The site on RimM, a bacterial 16S rRNA processing protein, poses an awkward chemical problem. Its helices present small alanines and a few larger aliphatic side chains among many charges, mostly acidic, so a binder must cover shallow nonpolar patches without stranding the charged groups around them.

Target sequence: MGITINRPVVIKAIVTESFKRLYVQDLEEAIKRVDAIEQQLISQIRRAELERTLTPQARAIRQQLELDAARQDAAKAELEIRLREAQQLALNSEFTQGTVESLVEVSVGDNLFTKLGRTEIVVKDGIIMEIREQ

The starting 67-residue minibinder: SEERRRELLEKARSVAEKLAKELDGPVKLHIRREGDNIFFYFLDEDGRVIYYILSEDGKIIRERRFR

The two are predicted to dock like this:
């Protein structure tokens, strides 16, 4: 008898005009969401500063808001880099979208490297075009 | 890697010194782990974040002026 483990399966998209447009749109929407959160945090910080409450608790809250806002700034910068890279993707190239997990059964006696072999699924506009086994 | 971490801490100290001169005041360093990443936040005496360094495995991924 054996056990079941997960292994990653790589999803690669063929870069079409439609794929590029949708991917750029998704990144733009993500940037808008992060920016909105950051602006909300900045607004809360500004209001907290105008109150000028001096308790240690109030100071800790303001500092946590500052750290949260800076973290959003960092996330936005990362997304902006990805957006620029997405806009430069070459048509008909393969873009790694990510991975999904697949179940595989392993038992004593199996060759582990064969069982964990690399699998790639190539997708074009949502349609599986190829399944590569290695 | 211990060497990369030591170099990163020395970089952070240098940034703190530079900011303290610029602000004519003390700068606090707050270090926070976020998964595989480490943030170095540089705060003024009022608790405002002025600058941050984002690192992964001792390597600087990003550093930015926030204020």
């Amino acid at each position: 008898m054996g056990i079941t483990i997960n292994r990653p399966v790589v999803i690669k998209a063929i870069v079409t005009e439609s794929f590029k447009r949708l991917y750029v749109q998704d990144l733009e929407e993500a940037i808008k969401r992060v920016d909105a959160i950051e602006q909300q945090l900045i607004s809360q910080i500004r209001r907290a500063e105008l109150e000028r409450t001096l308790t240690p608790q109030a100071r800790a809250i303001r500092q946590q808001l500052e750290l949260d806002a800076a973290r959003q700034d960092a996330a936005k910068a990362e997304l902006e880099i990805r957006l620029r890279e997405a806009q430069q993707l070459a048509l008909n190239s393969e873009f790694t979208q990510g991975t999904v997990e697949s179940l595989v059964e392993v038992s004593v006696g199996d060759n582990l490297f064969t069982k964990l072999g690399r699998t790639e699924i190539v997708v074009k506009d949502g349609i599986i075009m190829e399944i590569r086994e290695q | 890697s211990e060497e990369r971490r030591r170099e990163l801490l020395e970089k952070a100290r240098s940034v703190a010194e530079k900011l303290a001169k610029e602000l004519d005041g003390p700068v606090k360093l707050h270090i926070r782990r976020e998964g595989d990443n480490i943030f170095f936040y540089f705060l003024d005496e009022d608790g405002r974040v002025i600058y941050y360094i984002l690192s992964e495995d001792g390597k600087i991924i990003r550093e930015r002026r926030f204020r």

This design met the helices with a four-stranded sheet and served as the first baseline, the best design so far, on which each round's mutations were made. All structures and outcomes here were computed, and none was tested experimentally.

## Round 1: Tyr41, Val49 and Arg67

Y41V, V49Y and R67K came together. Binder Tyr41 and Val49 lay against target Leu67 and Ala70, Val49 also made a backbone hydrogen bond to target Glu66, and binder Arg67 paired with that glutamate. The variant scored far below the baseline and could not be placed reliably. Exchanging large and small side chains may have spoiled the fit.

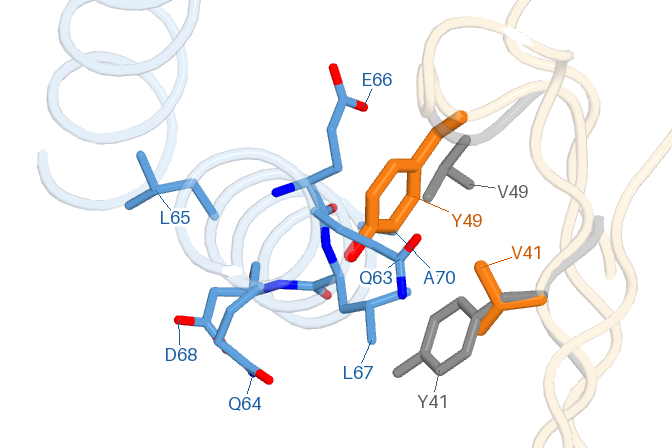
V49Y and Y41V overlaid on the baseline pose near target Glu66, Leu67 and Ala70, with old side chains gray, new ones orange and target residues blue. Here and below, any dashes link polar atoms that lie close in one sampled model; some don't hold up in repeat predictions, and the text doesn't count them.

## Round 2: Glu34 and Tyr52

E34F replaced a glutamate that grazed target Arg71, and Y52K a tyrosine that covered and hydrogen-bonded to target Asp73 and Ala74. The pair was predicted to be very harmful, leaving the binding mode uncertain. Lysine suits an aspartate in charge, but probably could not replace the ring's flat surface.

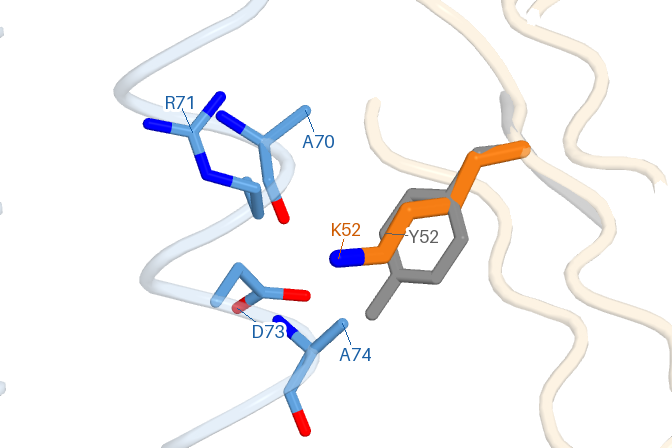
Y52K overlaid on the baseline pose near target Asp73 and Ala74.

## Round 3: Glu34, Gly47 and Arg62

E34A and G47K changed residues at the fringes of target Arg71 and Glu66, while R62W removed an arginine that lay on target Ala77 and paired with Glu78. The modelled interface deteriorated sharply, with no dependable pose. The missing salt bridge was one plausible cause.

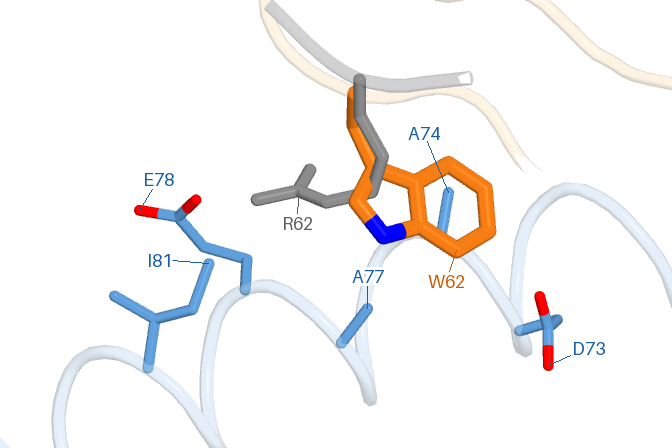
R62W overlaid on the baseline pose near target Ala77 and Glu78.

## Round 4: Phe39 and Arg48

F39I altered the ring resting on target Arg71 and Ala74, and R48Q neutralized the partner of target Glu49. This design fell far below the baseline and found no convincing placement. Less nonpolar coverage, the lost charge or both could have been responsible.

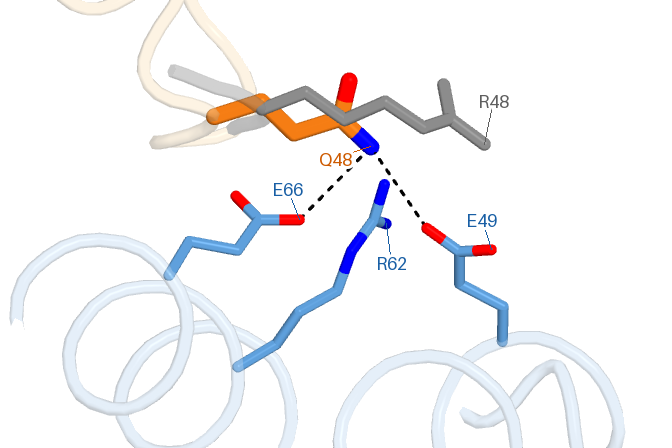
R48Q beside target Glu49, Arg62 and Glu66.

## Round 5: Tyr41 and Arg67

Y41L and R67K revisited the binder's contacts with target Leu67 and Ala70, and with Glu66, respectively. The modelled interaction became much weaker and its geometry unreliable. Both mutations kept the general chemistry, so shape or reach may have mattered.

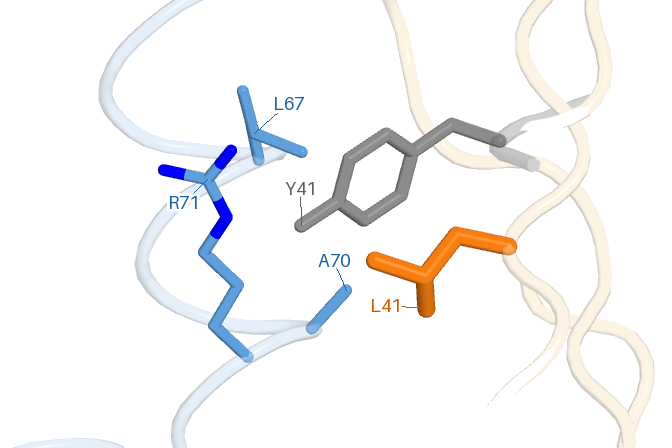
Y41L beside target Leu67, Ala70 and Arg71.

## Round 6: Leu43 and Arg67

L43N changed the leucine against target Gln63, and R67A removed a salt bridge to target Glu66. Together they were predicted to be strongly harmful. Binder Asn43 held no lasting contact and Ala67 only brushed target Glu49. The binder shifted, losing its Tyr41 and Val49 contacts with target Ala70 and bringing its Arg32 near target Arg71, a likely repulsion.

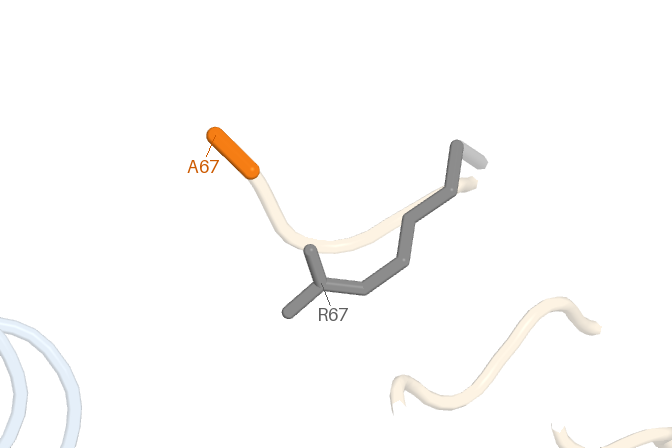
R67A, with the old binder laid onto the new pose and no target residue close enough to draw.

## Round 7: Arg32 and Arg64

R32L replaced an arginine that skimmed target Leu67, and R64F one that paired with target Asp73 and leaned on Ala77. The result scored far lower, without a trustworthy pose. A phenyl ring could not have compensated the aspartate's charge, which may explain the drop.

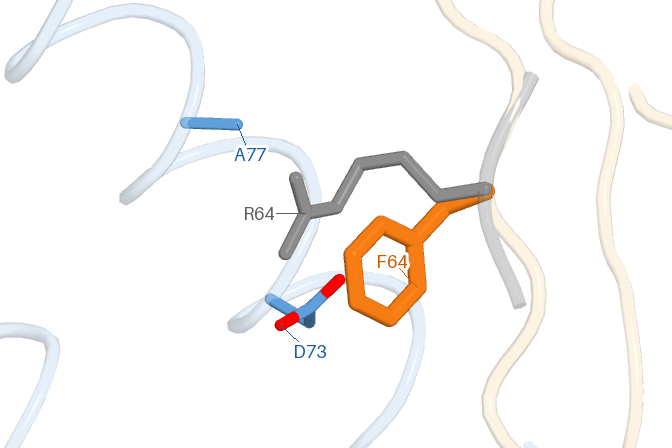
R64F overlaid on the baseline pose near target Asp73 and Ala77.

## Round 8: Arg48 and Arg62

R48S and R62G took away the binder's salt bridges to target Glu49 and Glu78. A severe deterioration of the modelled interface followed, and placement became doubtful. These arginines had reached opposite ends of the site and may have helped orient the sheet.

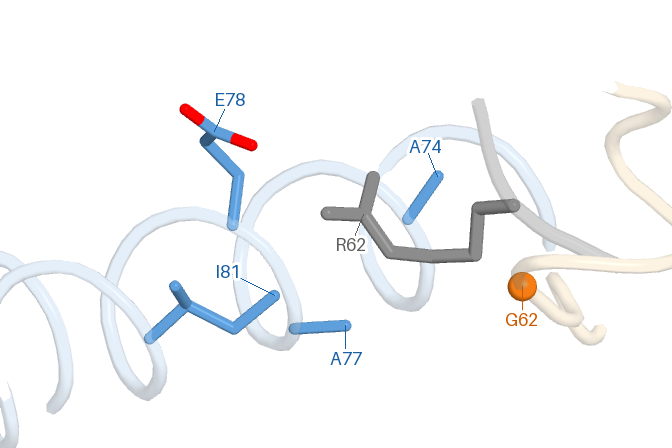
R62G overlaid on the baseline pose near target Ala77 and Glu78.

## Round 9: His30, Arg62 and Arg64

H30R changed a hydrogen-bond partner of target Gln63, while R62W and R64Y replaced the arginines facing target Glu78 and Asp73. The combination scored far below the baseline, its pose unresolved. Aromatic bulk was presumably a poor substitute for positive charge along this acidic stretch.

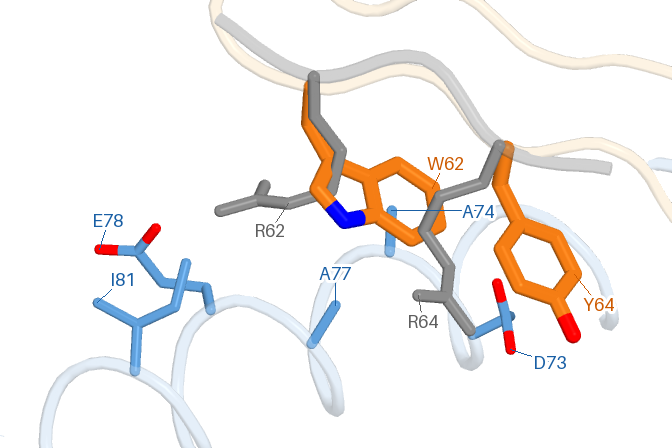
R62W and R64Y overlaid on the baseline pose near target Asp73, Ala77 and Glu78.

## Round 10: Gly47 and Arg64

G47Q added a side chain at the margin of target Glu66, and R64E reversed the charge paired with target Asp73. The prediction was for great harm, with no credible binding mode. Repulsion between neighboring carboxylates was a reasonable suspect.

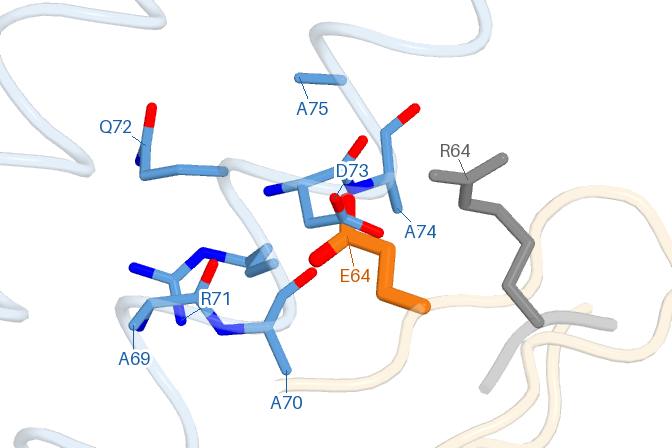
R64E overlaid on the baseline pose near target Asp73.

## Round 11: Tyr41 and Leu43

Y41I changed the ring on target Leu67 and Ala70, and L43F enlarged the residue against target Gln63. The modelled interaction weakened greatly, and no pose could be trusted. Every variant so far lacking binder Tyr41 had suffered, though none had tested that loss alone.

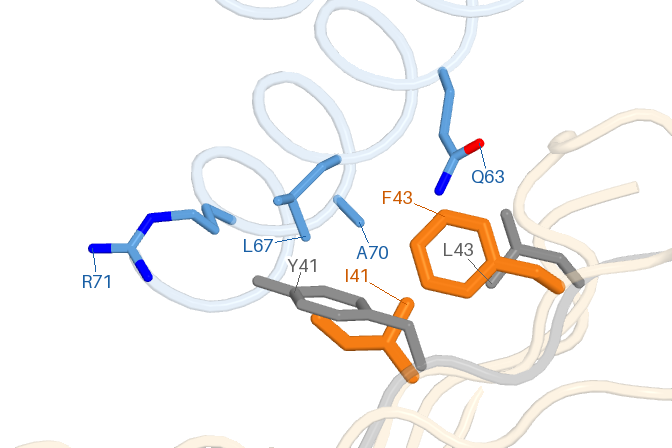
Y41I and L43F beside target Gln63, Leu67, Ala70 and Arg71.

## Round 12: Arg32, Glu34 and Asp36

R32E, E34H and D36S changed peripheral residues: binder Arg32 grazed target Leu67, Glu34 grazed target Arg71, and Asp36 had no regular partner. The modelled interface improved, and this became the baseline.

Binder Glu32 formed a salt bridge with target Arg71, His34 settled on Ala74, and Ser36 hydrogen-bonded to Glu78. Better charge matching probably helped, though no mutation could be credited alone. The pose also moved. Binder Phe39 took over target Ala70 from Tyr41 and Val49, and Tyr52 lost its hydrogen bond to target Asp73. The backbones of binder Asp46 and Gly47 now bonded to target Arg62 and Gln63.

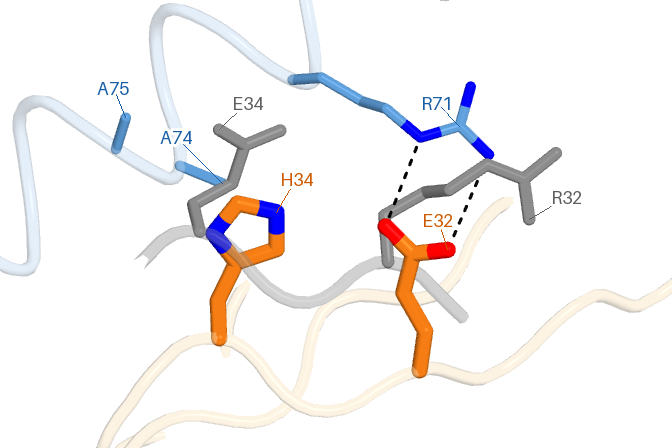
E34H and R32E near target Arg71 and Ala74, with the old binder laid onto the new pose.

## Round 13: Phe39, Asp46 and Arg62

F39A removed the ring spanning target Ala70, Arg71 and Ala74. D46W changed the loop residue bonded to target Arg62, and R62Y replaced the binder arginine now paired with target Asp73 and Glu80. The variant scored far below the new baseline and lacked a reliable pose, plausibly because central packing and salt bridges went together.

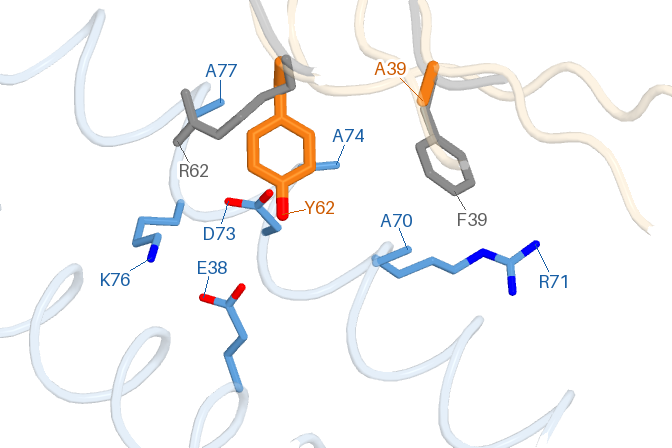
R62Y and F39A overlaid on the baseline pose near target Ala70, Arg71, Asp73 and Ala74.

## Round 14: Leu43, Ile53 and Phe66

L43S, I53Y and F66Y put hydroxyls on nonpolar positions. Binder Leu43 had touched target Gln63, Ile53 target Ala74 and Ala77, and Phe66 target Ile45, Glu66 and Ala69. The set was predicted to be very harmful.

Yet the new residues hydrogen-bonded to target Gln63, Glu78 and Glu38, respectively. Elsewhere, binder His34 left target Ala74, Gly47 lost its backbone bond, and Arg48 parted from target Glu49. The new bonds, which compete with water, apparently did not repay those losses.

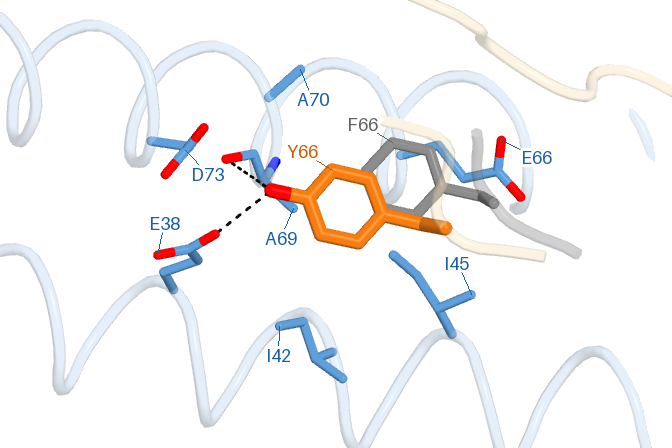
F66Y beside target Glu38, Ile42, Ile45, Glu66 and Ala69.

## Round 15: Arg33, His34 and Leu43

R33P changed a residue without a stable target partner, H34F the ring on target Ala74, and L43I the contact with target Gln63. These were predicted to be harmless but no real gain, so the baseline stayed. Binder Pro33 remained out of contact, Phe34 covered target Ala74 and Ala75, and Ile43 still met Gln63, although binder Gly47 lost its backbone bond. Similar shapes seemed to serve at positions 34 and 43.

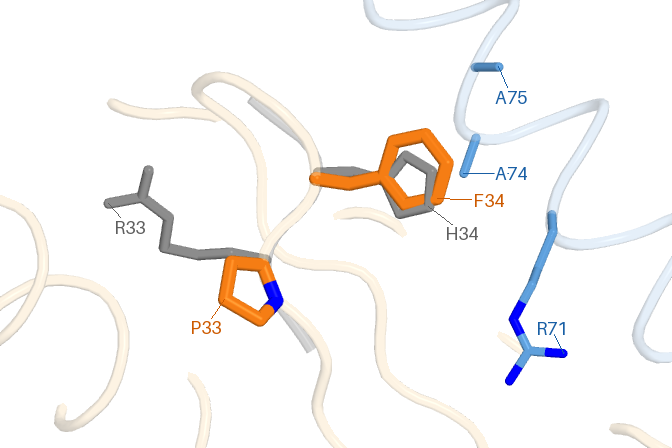
H34F and R33P with target Arg71, Ala74 and Ala75.

## Round 16: His30 and Asn37

H30W replaced a histidine now just brushing target Arg71, and N37V an asparagine loosely near target Ala77, Glu78 and Ile81. The modelled interaction got stronger, and both were carried forward. Binder Val37 nestled against target Glu78 and His34 gained contact with Arg71, while Trp30 made no persistent target contact. Valine suits a strand and may have steadied this edge, but its effect was not separated from the tryptophan's.

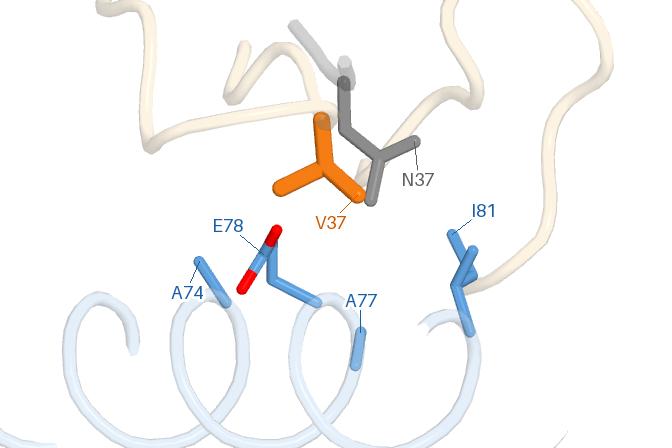
N37V beside target Ala77, Glu78 and Ile81.

## Round 17: Leu43, Tyr51 and Ile53

L43R put a charge against target Gln63. Y51F removed the hydroxyl bonded to target Asp73 from a ring lying on Ala70, and I53V shortened the side chain over target Asp73, Ala74 and Ala77. The design scored far below the baseline and had no clear placement. Even these small deletions may have mattered, although the new arginine could equally have been responsible.

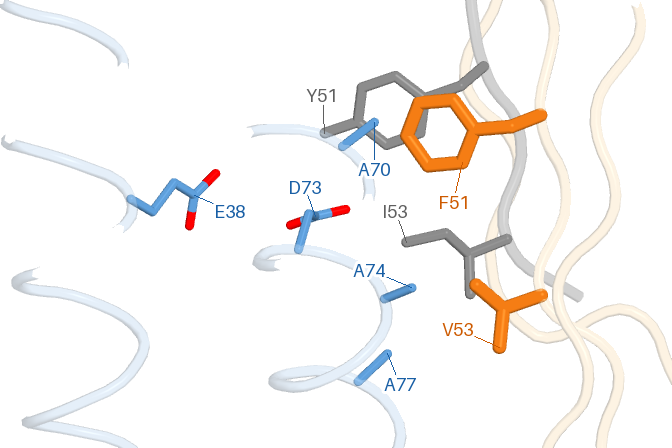
Y51F and I53V overlaid on the baseline pose near target Ala70, Asp73, Ala74 and Ala77.

## Round 18: Asp46, Ile53 and Arg62

D46N, I53F and R62F changed, respectively, the backbone partner of target Arg62, the cover over target Ala74 and Ala77, and the partner of target Asp73 and Glu80. The modelled interface deteriorated and the binder moved. Its Asn46 bonded to target Gln63 instead, Phe53 lost steady contact, and Phe62 met Ala77 without the salt bridges. Binder Tyr41 gained contacts while His34 and Ser36 lost theirs, suggesting that the new rings fitted the earlier pose poorly.

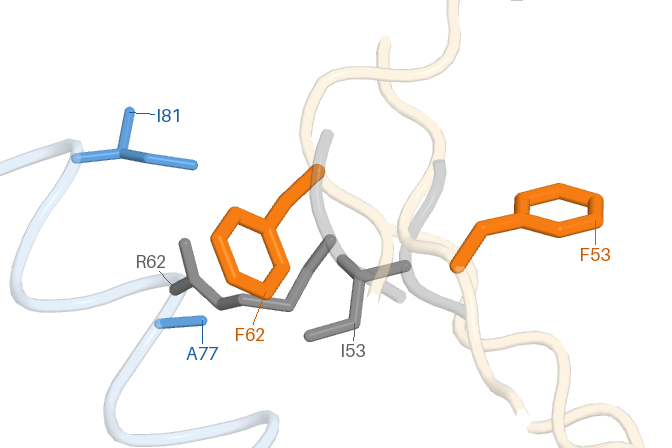
R62F and I53F near target Ala77 and Ile81, with the old binder laid onto the new pose.

## Round 19: Ser36, Tyr41 and Phe66

S36N changed the hydrogen-bond partner of target Glu78, Y41A removed the ring on target Leu67, and F66I the ring over target Ile45, Glu66 and Ala69. The variant scored below the baseline. Binder Asn36 bonded to target Glu78 through backbone, Ala41 scarcely reached Leu67, and Ile66 kept only Glu66. Binder Trp30 and Phe39 picked up target Leu67, but apparently could not make up for the lost coverage.

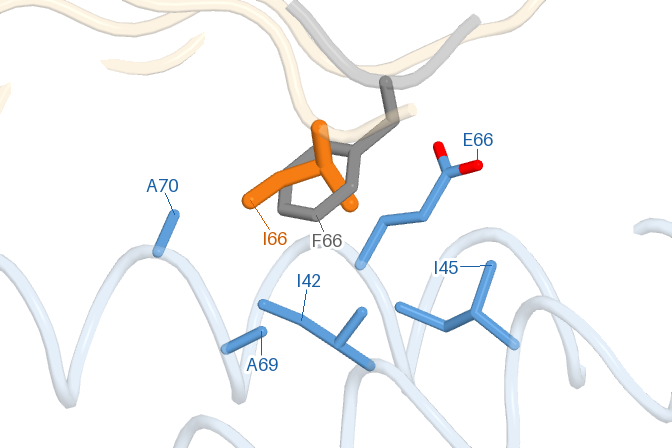
F66I beside target Ile45, Glu66 and Ala69.

## What the target wants

The best design came from round 16 and carried H30W, R32E, E34H, D36S and N37V. It scored far above the start, with a confidently predicted interface.

Final sequence: SEERRRELLEKARSVAEKLAKELDGPVKLWIERHGSVIFFYFLDEDGRVIYYILSEDGKIIRERRFR

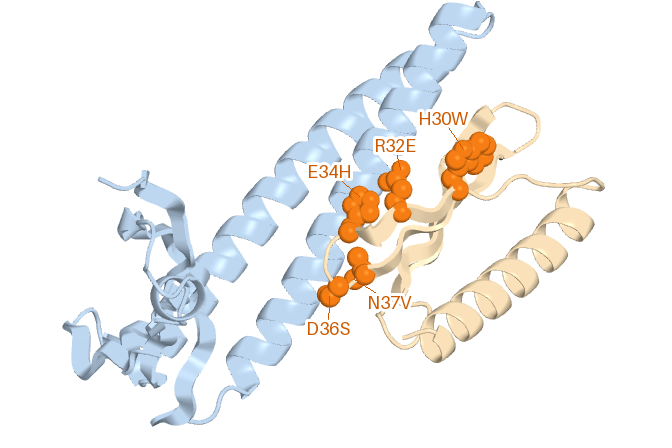
The final complex, with the target pale blue, the binder pale orange and side chains that differ from the start as orange spheres.

The predictions favored a largely nonpolar center. Binder Phe39, Tyr51 and Ile53 covered target Ala70, Ala74 and Ala77, with Tyr51 also hydrogen-bonding to Asp73. Binder Tyr41 and Val49 covered target Leu67, Phe66 reached target Ile45 and Ala69, and leucine or isoleucine at binder position 43 met target Gln63.

Around this center they favored matched charges: binder Arg48 for target Glu49 and Glu66, binder Arg62 for Asp73 and Glu80, binder Arg64 for Glu38 and Asp73, and binder Glu32 for target Arg71. A ring at binder position 34 suited target Ala74, while Ser36 and Val37 suited target Glu78. Backbone bonds from binder positions 46, 47 and 49 held target Arg62, Gln63 and Glu66.

The predictions disfavored replacing those arginines, shrinking the rings at binder positions 39, 41 and 66, enlarging Ile53, or making position 43 polar. Because mutations always came in groups, each of these preferences remained an inference.